# Side-chain swaps in a nanobody designed against 5-formyltetrahydrofolate cyclo-ligase

The target was 5-formyltetrahydrofolate cyclo-ligase from Sphingomonas.

Target sequence: MAVPSPPAPDKSALRAAARAARAALGESRPVIAPRPELLSLLAPGLTIATYAPMGGEADPAPLASAAVAAGCALALPHVIDRPTPIRFLRWREDDALVAGPFGLQQPVDHMEEVAPDLILTPLVAFDRTLARLGQGAGHYDRAFARYPAAHRIGVAFCVQEVDRLPTDPWDMPLHAIITEREWITA

Starting nanobody, numbered sequentially along the chain: DVQLVESGGGLVQPGGSLRLSCAYSGSIVSDYQTDWYRQAPGKERELVAGIGRSRIRGADSTNYADSVKGRFTISRDSAKNTVYLQMNSLKPEDTAVYYCNAHRTARGRILYYWGQGTQVTVSS

Computed backbone of the complex, before any changes:
Amino acid sequence: MAVPSPPAPDKSALRAAARAARAALGESRPVIAPRPELLSLLAPGLTIATYAPMGGEADPAPLASAAVAAGCALALPHVIDRPTPIRFLRWREDDALVAGPFGLQQPVDHMEEVAPDLILTPLVAFDRTLARLGQGAGHYDRAFARYPAAHRIGVAFCVQEVDRLPTDPWDMPLHAIITEREWITA
Amino acid sequence: DVQLVESGGGLVQPGGSLRLSCAYSGSIVSDYQTDWYRQAPGKERELVAGIGRSRIRGADSTNYADSVKGRFTISRDSAKNTVYLQMNSLKPEDTAVYYCNAHRTARGRILYYWGQGTQVTVSS
């Protein structure tokens, strides 16, 4: 009688494994440089949502700087609380940030709300189907639902790739993932 | 200066269909994300469906509330400057005032416009 296949790992186990792989980079963290494929998407007048990296998240600053050089405006997510949908507030690279919920750094709340054309998205893990696993609060899932026309780019280290992520029917996949080594599309 | 005019509401039996229209004037429909919201008496307004043109992909992207997936379809006809919501397999729970909302970022901020709403009633 054949041994049954083991059950697929749950999201908590996958987060733990991916965070460990990311932490193992230590001081050897590579820079996520703007690749030609990303640059080809940028144009004057677009709004690019970036993020303030927390913990071991890949730093999108070189990508945000490339967007500004291409004539784009930047925005950052602004969180009020868990049930309130996030919004994106206009942000310039040298603007001061304030502490927000969940340890986030975010723009002051009187900055103008904008609709992003492209969302640079932090993640814990990803797979080649462009599925992503976030921190578990659902903030980016709700943002994607609110701005379905926005182009969704994951920013990650290559070590955060997993073989297969479990997906839910309401998950919206990324359009691409940029790592220090490659640009991944479907 | 942008005006949104909803039409197509009415009384329909369960299992029936309606098509709502949101006609734009004073601007071009493809410059906006168009959302349909609904509000039943005593309930909060909820997002039903949305359509917007990706400025990067050059194609429409849509989103639907879980409660309407597979039954409702949102579409845009640029020649008629109109967004449609095709509502099939209607249920009494779909009874609400349906509102069209348009938004885009202009001059560094989001601009929002709302229609006046159209009543949909699903009852036998």

All structures and outcomes described here were computed from predicted interfaces, not measured.

Trial 1. The swaps R57L and R107Y were made in the starting design, the first parent, and the modelled interface deteriorated sharply. Binder Arg57, in CDR2, had packed against and hydrogen-bonded to target His151 and His175, while Arg107, in CDR3, had only grazed target Glu112. A leucine side chain cannot form such bonds, but the variant could not be placed reliably on the target, and neither swap could be singled out.

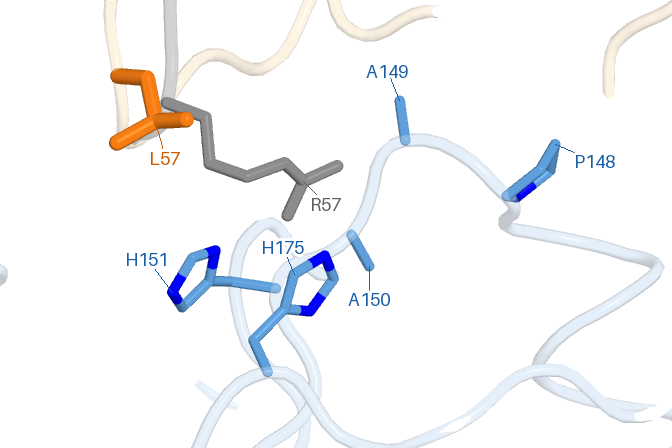
R57L beside target His151 and His175, with the old side chain in gray, the new one in orange and target residues in blue. Throughout, dashed lines are the polar contacts of just the one model drawn; the text goes by what most predictions agree on, which may be fewer bonds.

Trial 2. With R109N and I110F in CDR3, the modelled interface deteriorated greatly. Binder Arg109 had rested against target Glu112, and Ile110 had lain along the target loop from Glu113 to Ala115, sharing a main-chain hydrogen bond with Glu113. A rigid phenyl ring may have been hard to fit so close to that loop, although the new contacts were too uncertain to show this.

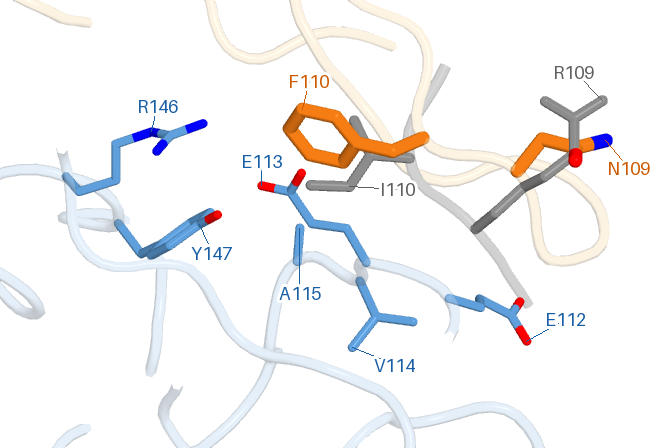
I110F and R109N with target Glu112 to Ala115, Arg146 and Tyr147.

Trial 3. Combining Q33T, R109K, I110P and Y112D caused a large deterioration of the modelled interface. In the parent, Gln33 of CDR1 had hydrogen-bonded to the backbone of target Arg146, and Tyr112 of CDR3 had bonded to the same residue. Threonine has less reach than glutamine, and proline, lacking an amide hydrogen, may have disturbed the main-chain pairing with target Glu113. No dependable complex emerged to test either idea.

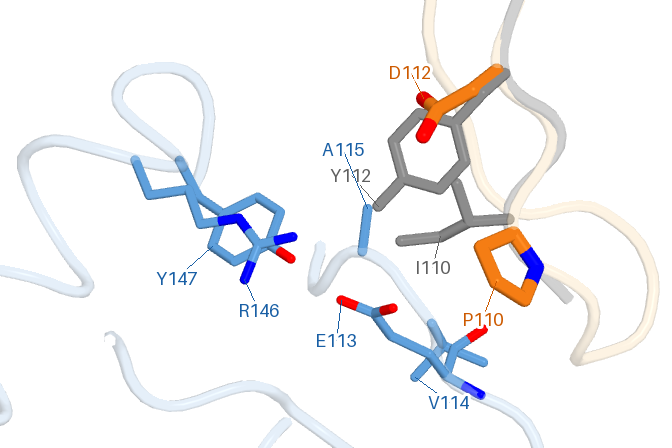
I110P and Y112D laid onto the parent's pose, near target Glu113 to Ala115 and Arg146.

Trial 4. The modelled interface deteriorated severely after R53P, T105I, A106V and I110A. Binder Arg53 and Ala106 had made little or no contact, whereas Thr105 had touched target Val114 and hydrogen-bonded to the backbone of Ala115. The swaps removed that hydroxyl, shortened side chain 110 and put a restrictive proline into CDR2. Any of these might have mattered, as the variant's position remained unresolved.

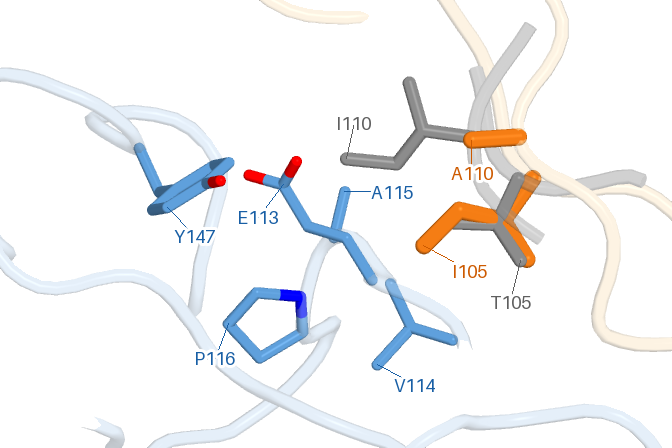
I110A and T105I superimposed on the parent's pose, with target Glu113 to Pro116 and Tyr147.

Trial 5. I56L was paired with I110W, and the modelled interface deteriorated markedly. Binder Ile56 had sat among target Leu41, Leu46, Leu118 and His151, a largely hydrophobic patch. Leucine kept the nonpolar character but branched differently, while tryptophan added considerable bulk to CDR3. Crowding at the target loop around Val114 was plausible, but there was no trustworthy geometry to confirm it.

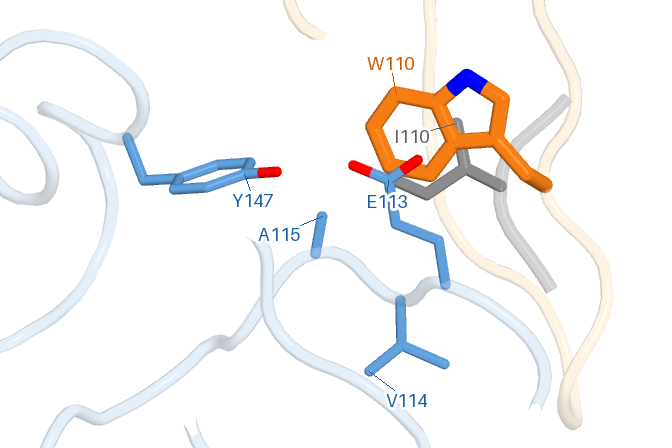
I110W placed on the parent's pose, beside target Glu113 to Ala115 and Tyr147.

Trial 6. R55L together with R109Y made the modelled interface deteriorate steeply. Binder Arg55 had formed a salt bridge with target Asp117, hydrogen-bonded to the backbone of Gly45 and leaned on Leu46. Leucine could offer neither the charge nor the hydrogen bond, which may explain why the variant found no well-defined position. The loss of binder Arg109 beside the acidic target Glu112 could also have contributed.

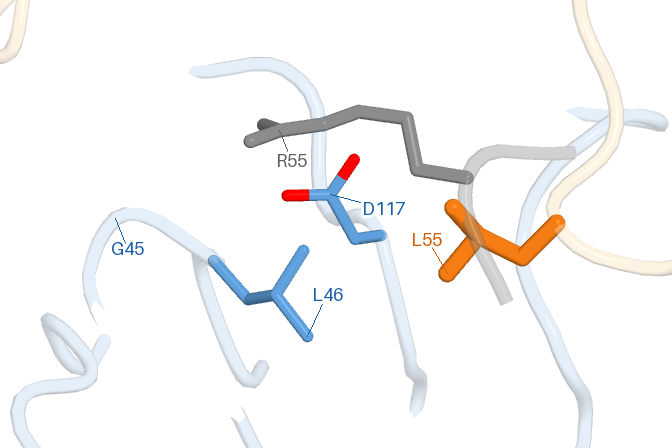
R55L overlaid on the parent's pose, with target Gly45, Leu46 and Asp117.

Trial 7. After Q33Y, S54Q, R57F and Y112F, the modelled interface deteriorated greatly. Each replaced binder residue had made hydrogen bonds to the target: Gln33 and Tyr112 with Arg146, Ser54 with the backbone of Ala149, and Arg57 with His151 and His175. The phenylalanines had no polar group to offer, and the other swaps moved theirs farther out. The predicted arrangement was too unreliable to separate these effects.

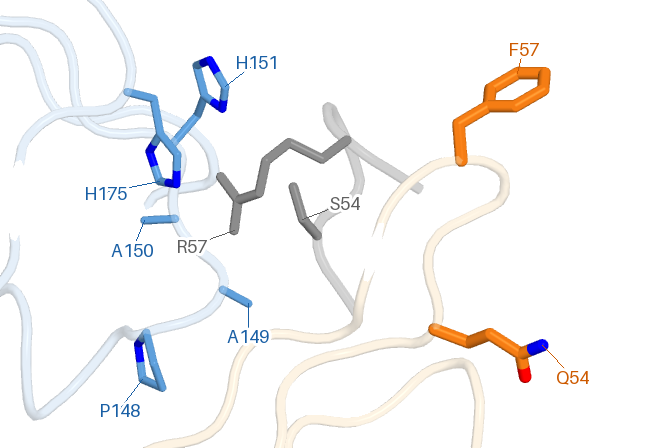
R57F and S54Q laid onto the parent's pose, near target Ala149, His151 and His175.

Trial 8. V29S, H103F, T105V and I110G were introduced together, and the modelled interface improved. Binder His103 had packed against target Tyr147, and Phe103 reached Arg146 as well. Val105 gave up the threonine's hydrogen bond but spread its packing over target Glu113, Val114, Ala115 and Tyr147. Gly110 lost the isoleucine's packing, yet its backbone still bonded to target Glu113, and binder Gly108 gained a main-chain bond to that residue. Ser29, in CDR1, made no lasting contact, like the valine before it.

Elsewhere, binder Gln33 and Ser54 lost their hydrogen bonds to the target backbone, Ile56 exchanged target Leu46 for Asp117, and framework Ser61 met target Ala149. Nonpolar side chains at 103 and 105, with glycine at 110, may have let CDR3 fit more closely, though no swap was isolated. This variant became the parent.

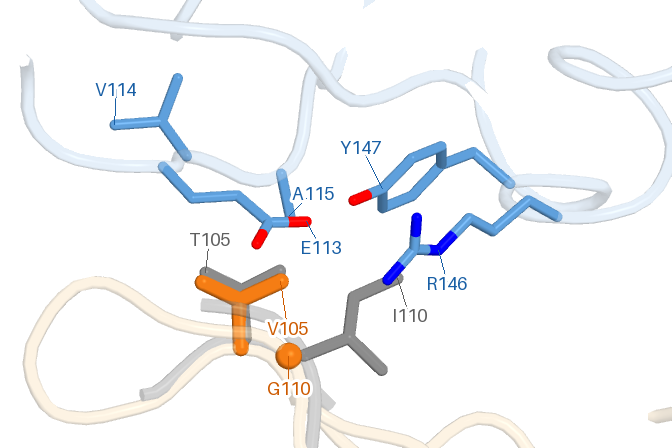
T105V and I110G with target Glu113 to Ala115 and Tyr147, the old binder laid onto the new pose.

Trial 9. R57L and the reversion F103H led to a large deterioration of the modelled interface. In this parent, Arg57 had hydrogen-bonded to target His151, His175 and the backbone of Ala149, while Phe103 had lain against target Arg146 and Tyr147. The smaller, more polar histidine may have suited that surface less well, but the variant could not be located with certainty and the leucine's share was unknown.

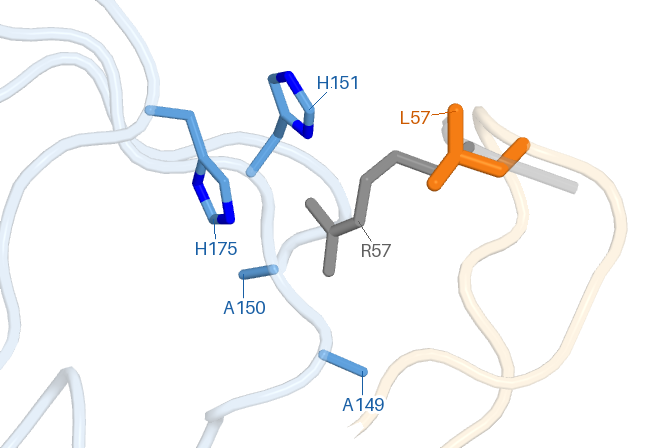
R57L with target Ala149, Ala150, His151 and His175.

Trial 10. With Q33F and S54K, the modelled interface deteriorated sharply. Binder Gln33 had rested on target Pro148, and Ser54 had only brushed Ala149. Both replacements were larger, and lysine added a charge beside an uncharged stretch of the target. Limited room was a possible reason, although no credible new contacts were obtained.

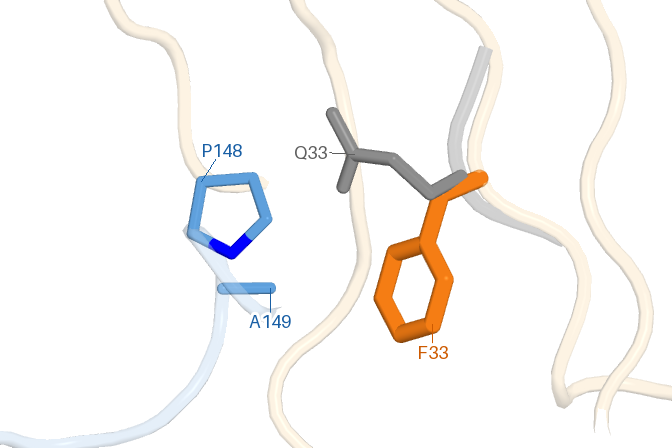
Q33F superimposed on the parent's pose, beside target Pro148 and Ala149.

Trial 11. The modelled interface deteriorated severely with G52I and V105Y. Binder Gly52 had been just within reach of target Ala149, and Val105 had nestled between target Tyr147 and the Glu113 to Ala115 loop. Tyrosine may have been too large for a space that accepted valine, and isoleucine may have stiffened CDR2. The binder's placement was left in doubt.

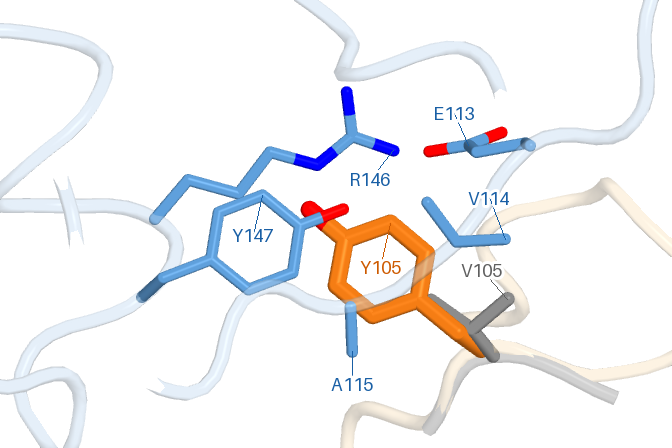
V105Y placed on the parent's pose, among target Glu113 to Ala115, Arg146 and Tyr147.

Trial 12. R53K was combined with G110V, and the modelled interface deteriorated markedly. The CDR2 swap conserved the charge of a residue that had scarcely met target Ala149. Suspicion therefore fell more on the valine, whose branched side chain could have restricted the backbone through which Gly110 had bonded to target Glu113. Without a reliable complex, this remained an inference.

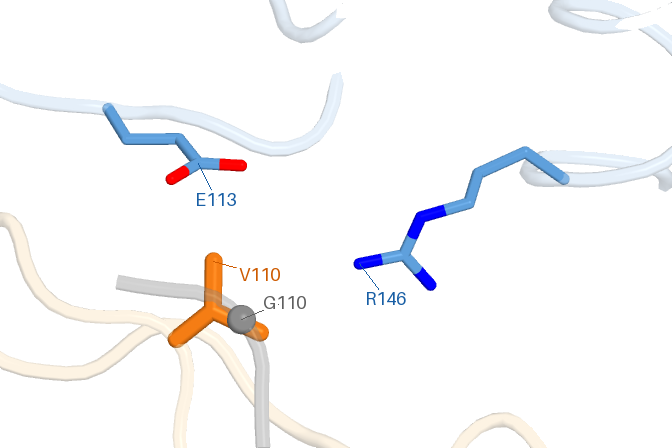
G110V beside target Glu113 and Arg146.

Trial 13. The reversion V105T, made with G108Y, brought a steep deterioration of the modelled interface. Threonine returned a hydroxyl to the spot where binder Val105 had packed against target Val114, Tyr147 and their neighbours. Tyrosine replaced a glycine whose flexibility may have allowed its main-chain bond with target Glu113. The prediction settled on no clear arrangement, and either swap could have been responsible.

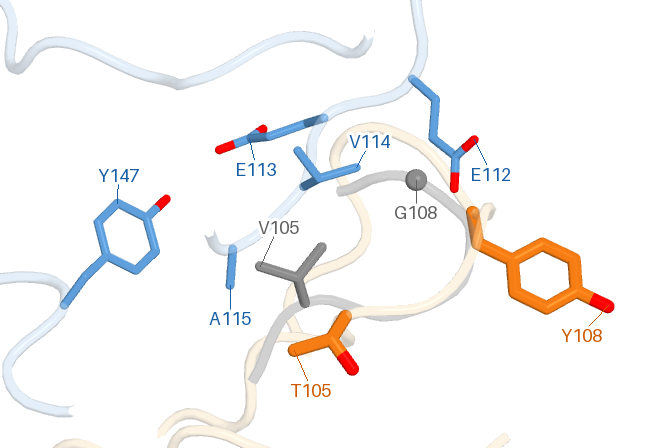
V105T and G108Y with target Glu112 to Ala115 and Tyr147.

Trial 14. When R57L was paired with Y112D, the modelled interface improved. Binder Tyr112 had packed against and hydrogen-bonded to target Arg146, and Asp112 formed a salt bridge with it instead. Leu57 lost the arginine's hydrogen bonds and only skimmed target His151, so the new charge pair was the likelier source of the gain. The bonds of Arg57 were evidently dispensable here, which cautioned against blaming their loss alone for trials 1 and 9. Y112D had also fared differently in trial 3, where its companions included Pro110. Both swaps were carried forward.

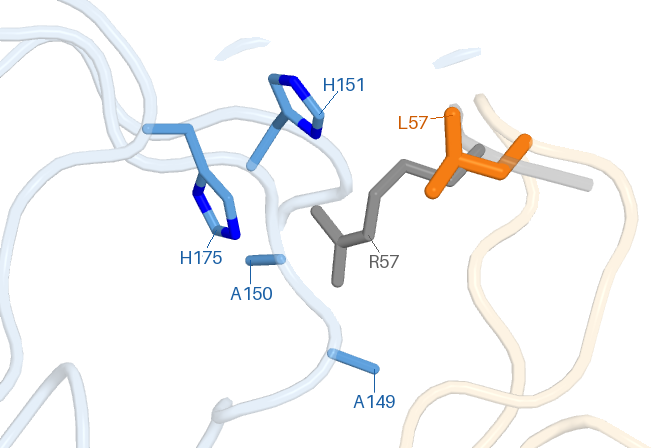
R57L near target Ala149 to His151 and His175.

Trial 15. G108N and R109Y caused the modelled interface to deteriorate greatly. Binder Asn108 touched target Glu112 and hydrogen-bonded to the backbone of Glu113, replacing the glycine's main-chain bond. Tyr109 made no lasting contact, where arginine had grazed target Glu113. Further along CDR3, Phe103 left target Tyr147, Gly110 lost its bond to Glu113, and Asp112 lost its salt bridge with Arg146. The local gain thus appeared to come at the expense of the whole loop's fit.

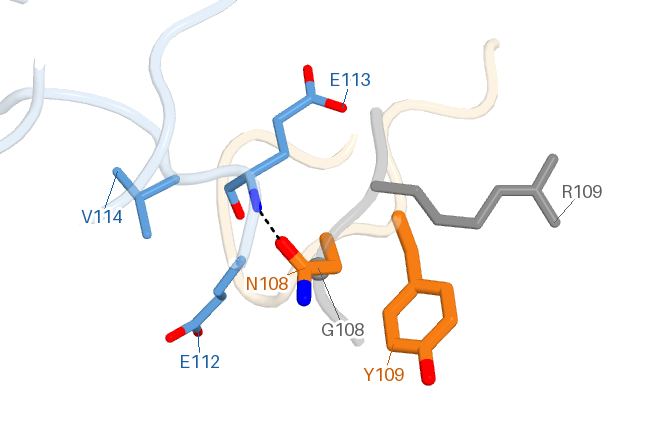
G108N and R109Y beside target Glu112, Glu113 and Val114.

Trial 16. With G110N and the reversion D112Y, the modelled interface deteriorated sharply. Tyrosine removed the charge that had paired with target Arg146, and asparagine added a side chain where the binder's backbone had bonded to target Glu113. Earlier parents had tolerated Tyr112, so the lack of any convincing placement suggested that losing Gly110 played a part.

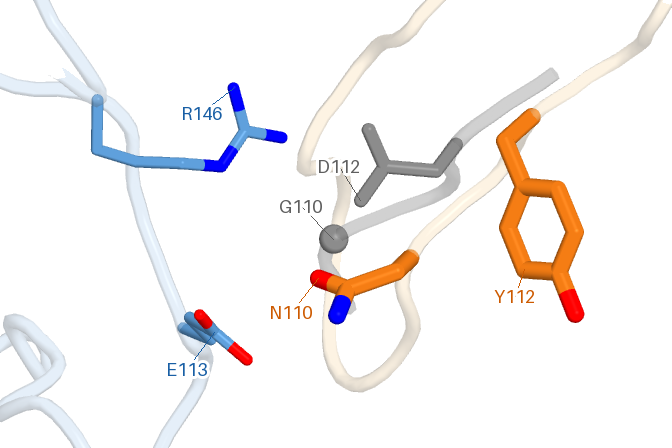
G110N and D112Y with target Glu113 and Arg146.

Trial 17. R53Y and L57Q were made in CDR2, and the modelled interface improved. Binder Tyr53, like the arginine before it, made only glancing contact with target Ala149. Gln57 packed against target His151, which leucine had hardly reached. A longer, polar side chain may have suited the histidine better, although no hydrogen bond appeared and a contribution from Tyr53 could not be excluded. The variant became the parent.

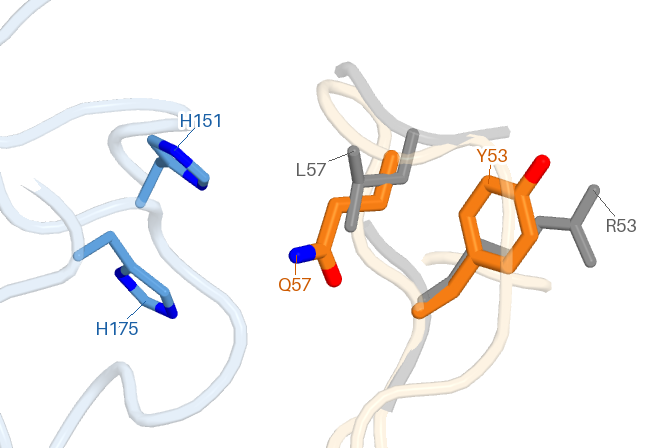
L57Q and R53Y with target His151 and His175.

Trial 18. Y53S, I56R, R109K and G110R together produced a large deterioration of the modelled interface. Binder Ile56 had packed against target Leu41, Asp117, Leu118 and His151. Arginine there would have brought a charge close to the leucines, despite the nearby aspartate, and Arg110 may have crowded the backbone approach to target Glu113. Binder Tyr53 and Arg109 had made only marginal contacts. The variant's orientation was too uncertain to assign a cause.

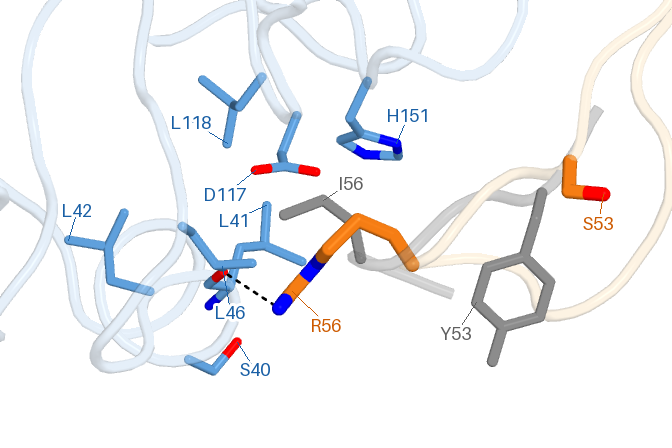
I56R and Y53S with target Leu41, Leu46, Asp117, Leu118 and His151.

The best design overall was that of trial 17, carrying V29S, R53Y, R57Q, H103F, T105V, I110G and Y112D. Its modelled interface was greatly improved over the start and was predicted with confidence.

Final sequence: DVQLVESGGGLVQPGGSLRLSCAYSGSISSDYQTDWYRQAPGKERELVAGIGYSRIQGADSTNYADSVKGRFTISRDSAKNTVYLQMNSLKPEDTAVYYCNAFRVARGRGLDYWGQGTQVTVSS

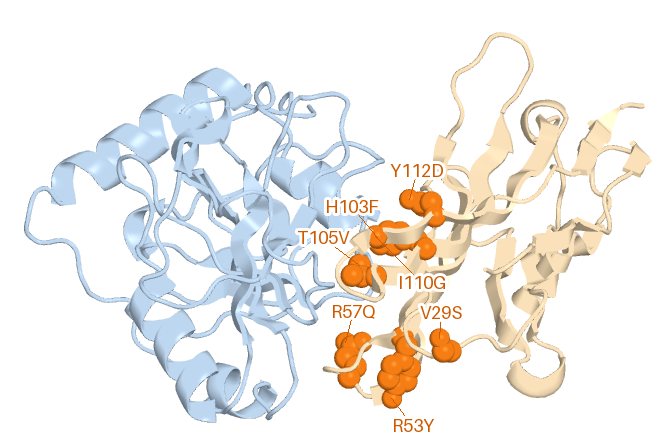
The final complex, with the target in pale blue, the binder in pale orange and side chains that differ from the start as orange spheres.

The predictions favored a binder that engaged this target mainly through CDR2 and CDR3, although every preference was inferred from swaps made in combination. In CDR2, they favored a positive Arg55 against target Asp117, a hydrophobic Ile56 against target Leu41 and Leu118, and a neutral, polar Gln57 against target His151. In CDR3, they favored an aromatic Phe103 on target Arg146 and Tyr147, a compact nonpolar Val105 between target Val114 and Tyr147, and an acidic Asp112 opposite target Arg146. Glycines at 108 and 110 appeared to let the binder's backbone bond to target Glu113. Binder Gln33 and the framework residues Ser61, Asn63 and Asp66 added packing around target Pro148, Ala149 and Pro169.

The predictions disfavored combinations that replaced either of those glycines, put bulkier residues at binder positions 33, 54 or 105, altered Arg55 or Ile56, or reversed the swaps at 103, 105 or 112. Overall, they favored close CDR3 packing and paired charges, even at the cost of some side-chain hydrogen bonds.